# Mutations in a minibinder against a Sandaracinus amylolyticus four-helix bundle protein

The target is a four-helix bundle protein from Sandaracinus amylolyticus.

Target sequence: MSGNEGVLDVEVVAERAVARLGENAERLRTRSRWLADQVERAAGSLLLNLGEQRHNARGNRRLRLETAAGSASELRSALRFARLYRHLDAAVCEEIDRDLDRVLAMIWRMRRRCGA

Starting binder: MSEIEEAKELTKELIELLKESDGNASKEERKEMFKLQKKIGKIAAKNRDSEEVEELEKEQFKALVKYYRKRLERGGGGDSEEEEEEEEEEEEEE

Predicted structure:
């Protein structure tokens, strides 16, 4: 449960969150097509930028991390929206949100190490 | 006023609160935001086929994204400010 900060790689936690979004993608799309499109785009951006930052010089790495953080924040907004409008079950939204919260904490620490 | 018109007024109020708090809403303001969102959500659930409701949802979502992005920039990641959905407001969920 709680390894907390840095027990798992940020990509592993993000992939877990996106996998749970994927398991719920059809349900979400049936209830709100436009929101499902936003989620799909933000999830792809999150994983893409987390993968890319590993291969970049420090300056570009920071930019990739900032973009990933923005995507994770957008996903959290989408989950809050889906929960309150009942497009997805509250428990599912909270579980995914918890992983995204961890991702943001990890990104923030990684970003600080890139800049100074 | 009709449900849709009520949702318009509630959405306007919610968006103003999101914008003015600028990512730094107090606990009281966050409770008010949640109450507004739940009222709007009940109307939206009853009116899913309405293009007006869909547009209100998009406006709200845009404001929410901006709010939480600002909140992230102010505090960094790892925000655990819990949603308060116990007690009163859960009794209305069936």
């Amino acid at each position: 449960m709680s390894g907390n900060e840095g027990v798992l790689d940020v990509e592993v936690v993000a992939e877990r969150a996106v996998a749970r979004l994927g398991e719920n993608a059809e349900r979400l799309r049936t209830r709100s097509r436009w929101l499902a499109d936003q989620v799909e785009r933000a999830a792809g951006s999150l994983l893409l930028n987390l993968g890319e930052q590993r291969h970049n010089a420090r300056g570009n790495r920071r930019l990739r991390l900032e973009t990933a953080a923005g995507s994770a924040s957008e996903l959290r907004s989408a989950l809050r929206f889906a929960r309150l409008y009942r497009h997805l079950d509250a428990a599912v939204c909270e579980e995914i949100d918890r992983d995204l919260d961890r991702v943001l904490a990890m990104i923030w620490r990684m970003r600080r190490r890139c800049g100074a | 006023m009709s449900e849709i018109e009520e949702a318009k007024e509630l959405t306007k109020e919610l968006i103003e609160l999101l914008k003015e708090s600028d990512g730094n809403a107090s606990k009281e303001e966050r409770k008010e935001m949640f109450k507004l969102q739940k009222k709007i959500g009940k109307i939206a659930a009853k009116n899913r086929d309405s293009e007006e409701v869909e547009e209100l949802e998009k406006e709200q979502f845009k404001a929410l994204v901006k709010y939480y992005r600002k909140r992230l920039e102010r505090g960094g990641g790892g925000d655990s400010e819990e949603e308060e959905e116990e007690e009163e407001e859960e009794e209305e969920e069936e």

Every structure and effect described here comes from a computed prediction of the interface, not from measurement.

1. The first mutation is L72W, in binder helix 3, where the leucine rests against target Ala69 and Leu104. Applied to the starting design, it strongly favors predicted binding, and this mutant becomes the current lead. Trp72 keeps both partners, reaches target Ile107, Trp108 and Arg111, and hydrogen-bonds to the Leu104 backbone. The binder also shifts, bringing its Val65 against target Glu74. The indole probably covers a surface too broad for leucine.

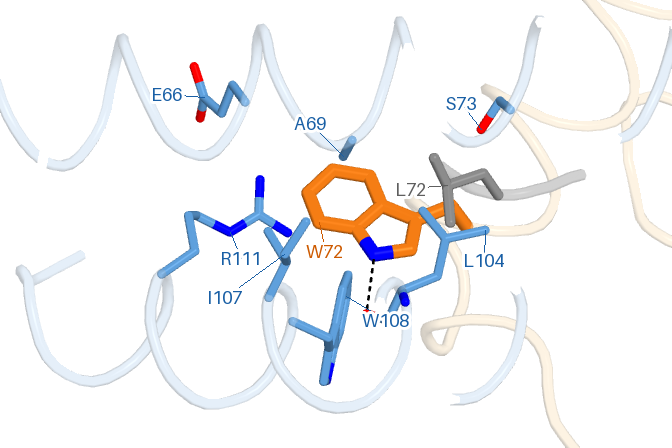
L72W beside target Ala69, Leu104, Ile107, Trp108 and Arg111, with the old side chain gray, the new one orange and target residues blue. These views use one predicted model apiece and draw its polar contacts as dashes; the text counts only contacts that most of the models share.

2. F34I replaces a helix 2 phenylalanine that lies against target Leu84. The mutant is expected to bind about as well as the current lead, and is not kept. Ile34 only grazes Leu84, so close packing here seems to matter little at this stage.

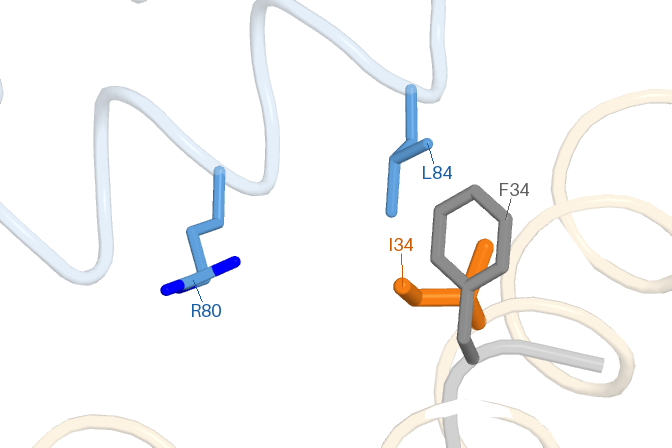
F34I with target Arg80 and Leu84.

3. E54A/E82L changes two binder glutamates: Glu54 in helix 3 touches target Trp34, while Glu82 in helix 4 has no stable partner. Predicted affinity goes down, and the pair is dropped. Ala54 loses the tryptophan, and Leu82 merely brushes target Arg80. The lost packing may be responsible, or the removal of negative charge near an arginine; the two cannot be separated here.

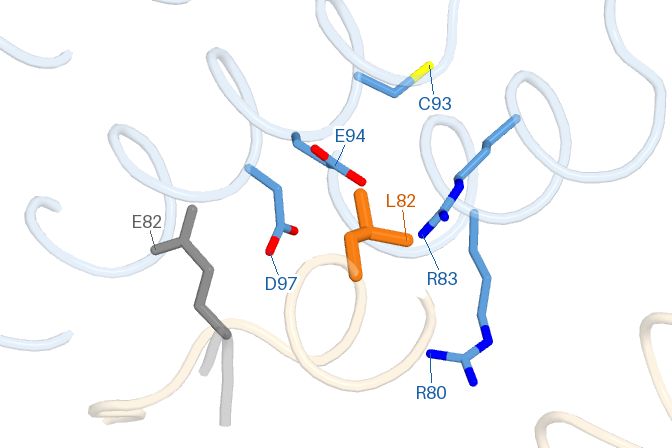
E82L near target Arg80, Arg83 and Asp97, with the old binder overlaid on the new pose.

4. In F34D/F61V, binder Phe34 starts against target Leu84, and Phe61 in helix 3 sits among target Trp34, Leu35, Gln38, Glu74, Ser77, Ala78 and Phe81. In this mutant the modelled interaction is disfavored, so the current lead stands. Asp34 gains a salt bridge to target Arg80, but Val61 packs against only Trp34 and Phe81, and neighboring helix 3 residues lose hydrogen bonds to the target. Valine probably underfills the site, although the aspartate may share the blame.

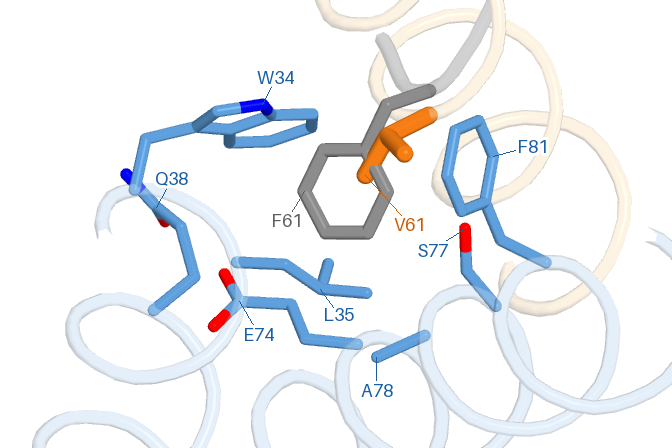
F61V among target Trp34, Leu35, Gln38, Ser77 and Phe81.

5. A44M/G76I alters binder Ala44, which meets target Tyr85 from helix 2, and the loop residue Gly76, which skims target Asp101, Leu104, Ala105 and Trp108. Introducing the pair is predicted to lower binding sharply, and neither is kept. Met44 still meets Tyr85, whereas Ile76 has no lasting target contact. The loop may need glycine's backbone freedom, or methionine may be too bulky for its position.

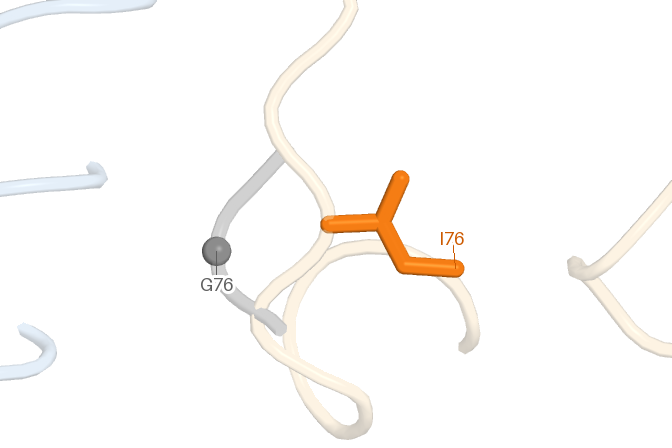
G76I with the old binder overlaid on the new pose and no target residue near enough to draw.

6. L64V shortens a helix 3 leucine that touches target Phe81 and hydrogen-bonds through its backbone to target Ser77. Applied to the current lead, it disfavors computed binding and is set aside. Val64 contacts both residues, but the backbone bonds from binder positions 64 and 65 to Ser77 disappear. A beta-branched side chain, less comfortable in a helix, plausibly disturbs how this stretch sits.

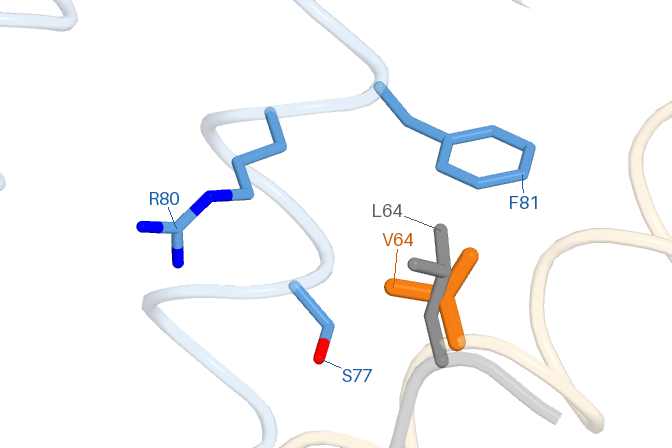
L64V with target Ser77, Arg80 and Phe81.

7. R69K/E87L changes binder Arg69 in helix 3, which lies over target Gly70, and Glu87 in helix 4, which has no regular partner. Following these mutations, the target is expected to be bound better, and the mutant becomes the current lead. Lys69 stays on Gly70, while Leu87 settles against target Arg83 and Leu84. That added nonpolar contact is an attractive explanation, though this mutant alone cannot assign the credit.

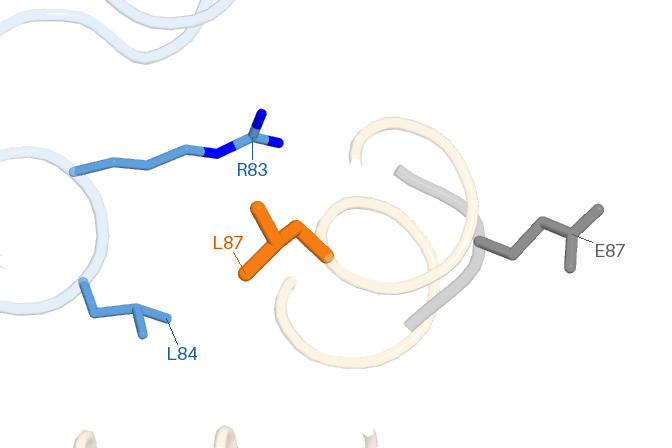
E87L beside target Arg83 and Leu84, with the old binder overlaid on the new pose.

8. E83Q/E91L removes two charges from helix 4. Binder Glu83 forms a salt bridge with target Arg76, close to the like charge of target Asp97, and binder Glu91 pairs with target Arg83. The affinity prediction falls, and the current lead is unchanged. Both bridges vanish, leaving only glancing contacts. At least one of these ion pairs probably helps hold the helix against the target.

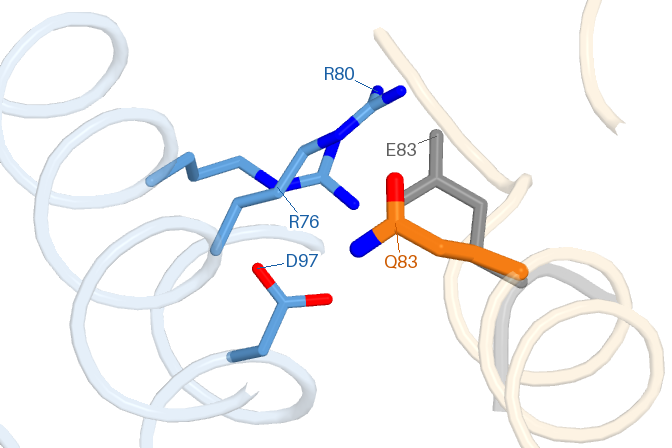
E83Q with target Arg76, Arg80 and Asp97.

9. L87E returns the binder leucine on target Arg83 and Leu84 to glutamate, with Lys69 still in place. Under this reversion the predicted interaction is weaker, so Leu87 stays. Glu87 now forms salt bridges with target Arg80 and Arg83, but gives up Leu84. This isolates a benefit of the leucine, and suggests that nonpolar packing here is worth more than ion pairs that compete with water.

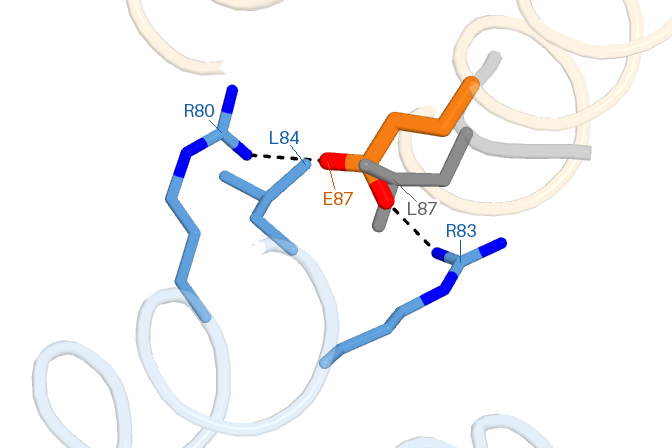
L87E with target Arg80, Arg83 and Leu84.

10. Q37L replaces a helix 2 glutamine that hydrogen-bonds to target Arg80 and leans on both Arg80 and Leu84. Introducing it raises predicted binding, and it joins the current lead. Leu37 nestles among target Phe81, Leu84 and Tyr85, and elsewhere binder Glu84 gains a salt bridge to target Arg83. The largely hydrophobic patch likely suits leucine better than a polar amide.

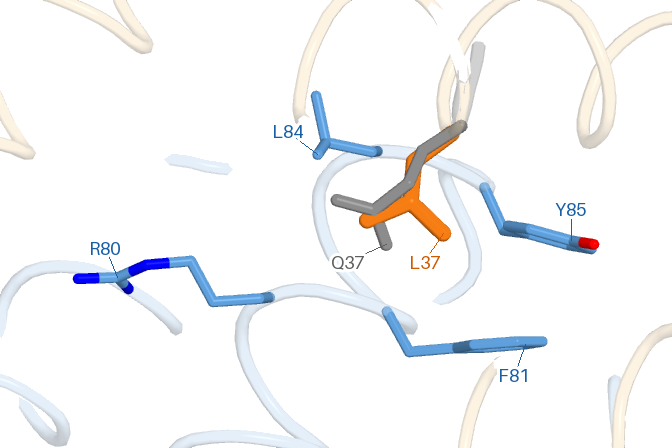
Q37L with target Arg80, Phe81, Leu84 and Tyr85.

11. A45R lengthens a helix 2 residue that makes no consistent target contact. Applied to the current lead, it is about neutral for modelled binding and is not adopted. Arg45 hydrogen-bonds to the backbone of target Tyr85 but also lies against target Arg86, where repulsion may cancel the gain.

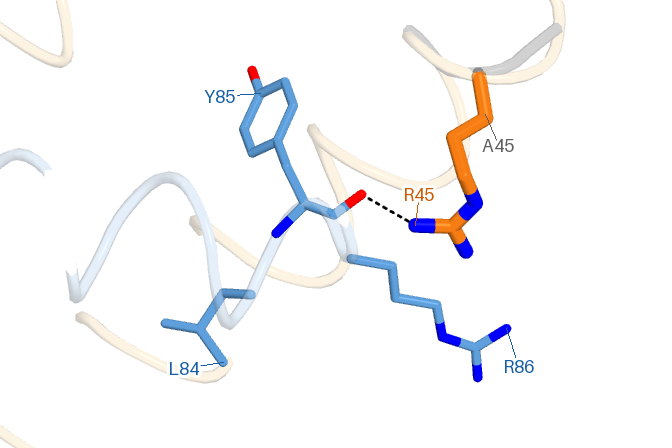
A45R with target Leu84, Tyr85 and Arg86.

12. S80A removes the hydroxyl from a helix 4 serine that touches target Asp101 and bonds to it through the binder backbone. Afterward, the target is predicted to be bound about as well as by the current lead, which keeps its serine. Ala80 preserves both interactions, so the hydroxyl appears dispensable.

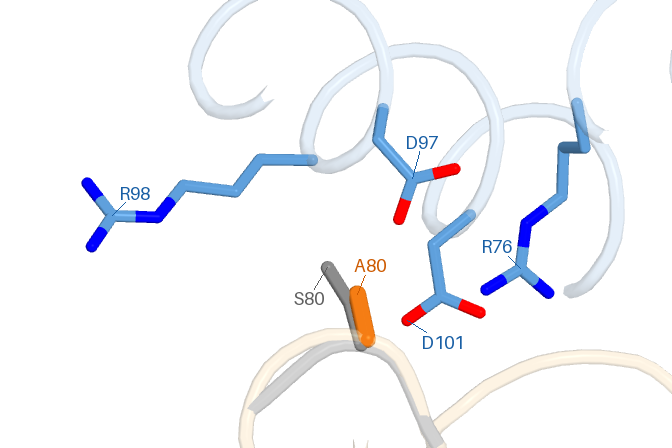
S80A with target Arg76, Asp97, Arg98 and Asp101.

13. E57Q/L87R involves binder Glu57 in helix 3, which hydrogen-bonds to target Trp34 and lies against it, Phe81 and Tyr85, and binder Leu87, now on target Arg80, Arg83 and Leu84. Computed affinity drops steeply, and the pair is discarded. Gln57 loses Trp34, while Arg87 leaves Leu84 and puts a positive charge beside both target arginines. Repulsion and lost packing would fit the earlier preference for leucine at 87, but Gln57 may contribute too.

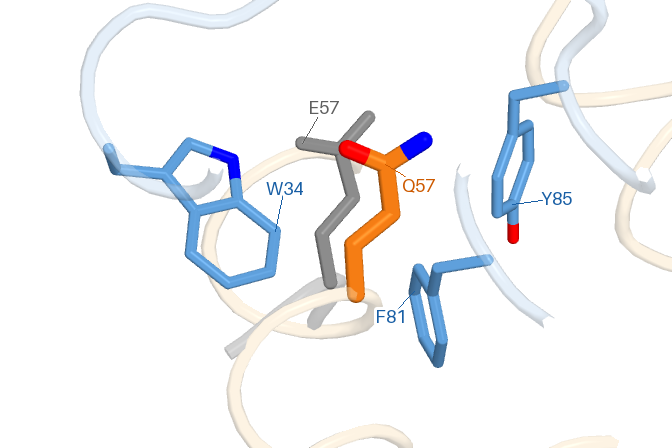
E57Q with target Trp34, Phe81 and Tyr85.

14. G41A adds a methyl group in helix 2, where the glycine only just reaches target Tyr85. In this mutant the predicted interaction is essentially unaffected, and the current lead remains. Ala41 does rest on the tyrosine, but the added surface is presumably too small to matter.

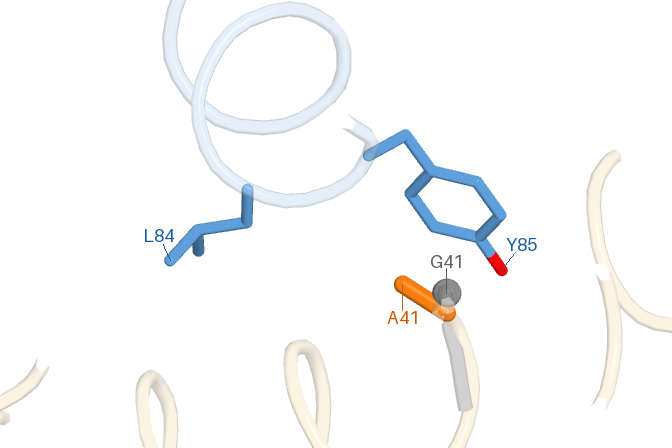
G41A with target Leu84 and Tyr85.

15. Q60A trims a helix 3 glutamine that hydrogen-bonds to target Tyr85. Introducing it is expected to leave binding roughly intact, and it is not carried forward. Ala60 makes only faint contact with target Phe81. Binder Glu57 switches its hydrogen bond from target Trp34 to Tyr85, which may compensate.

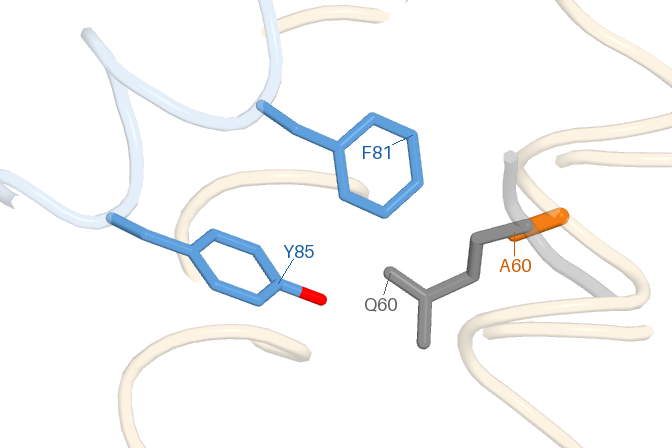
Q60A with target Phe81 and Tyr85.

16. F61L/L64Q changes binder Phe61, surrounded by target Trp34, Leu35, Gln38, Glu74, Ser77 and Ala78, and binder Leu64, whose backbone bonds to Ser77. Applied to the current lead, the pair strongly disfavors predicted binding and is rejected. Leu61 retains only Trp34 and Ser77, while Gln64 keeps the backbone bond and adds a hydrogen bond to target Arg80. As with valine, a smaller residue at 61 probably leaves space unfilled, but replacing Leu64 is also costly in mutant 6, so either mutation could matter.

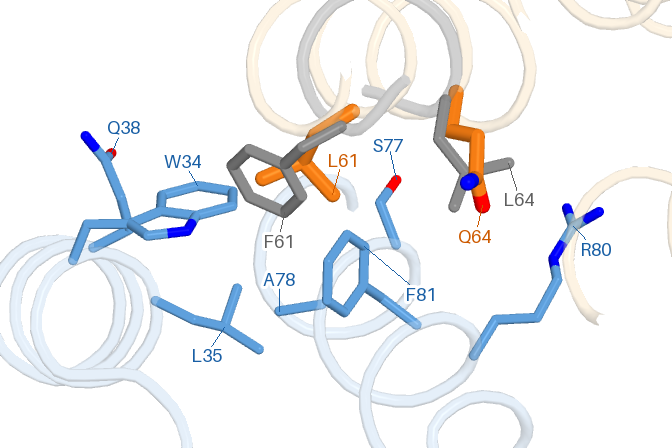
F61L/L64Q among target Trp34, Leu35, Gln38, Ser77, Arg80 and Phe81.

The best design overall is mutant 10, which carries Q37L/R69K/L72W/E87L. It is predicted to bind far better than the start, with a confidently modelled interface.

Final binder: MSEIEEAKELTKELIELLKESDGNASKEERKEMFKLLKKIGKIAAKNRDSEEVEELEKEQFKALVKYYKKRWERGGGGDSEEEEEELEEEEEEE

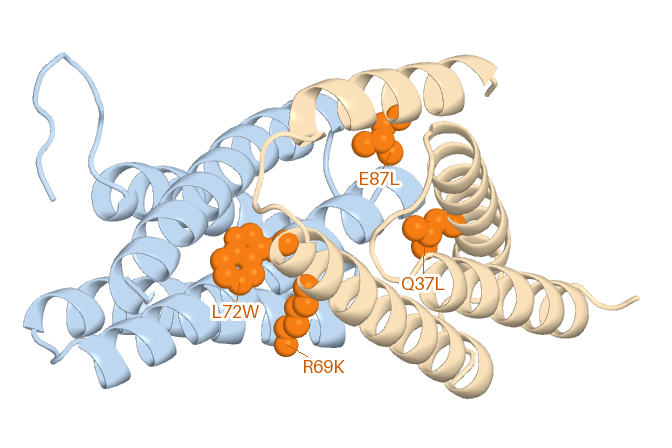
The final complex, with the target pale blue, the binder pale orange and side chains that differ from the start as orange spheres.

The predictions favor a binder anchored along helix 3. The clearest preference is tryptophan at 72, spanning target Ala69 and the surface from Leu104 to Arg111. Leucine is preferred to valine at 64, and phenylalanine appears to suit 61, although that position only changes alongside others. Leucines at binder positions 37 and 87 flank target Leu84, and each outperforms a polar residue capable of hydrogen bonds or salt bridges.

Around this core, the models appear to favor glutamates at binder positions 54 and 57 beside target Trp34, glutamates at 83 and 91 facing the target's arginines, a small residue at 44 and glycine at 76, all on the evidence of paired mutations. They argue against shrinking the aromatic anchors, stripping acids from helix 4 where they meet arginines, or placing either charge at 87. The single mutations tried at binder positions 34, 41, 45, 60 and 80 make little predicted difference, even where they add a contact.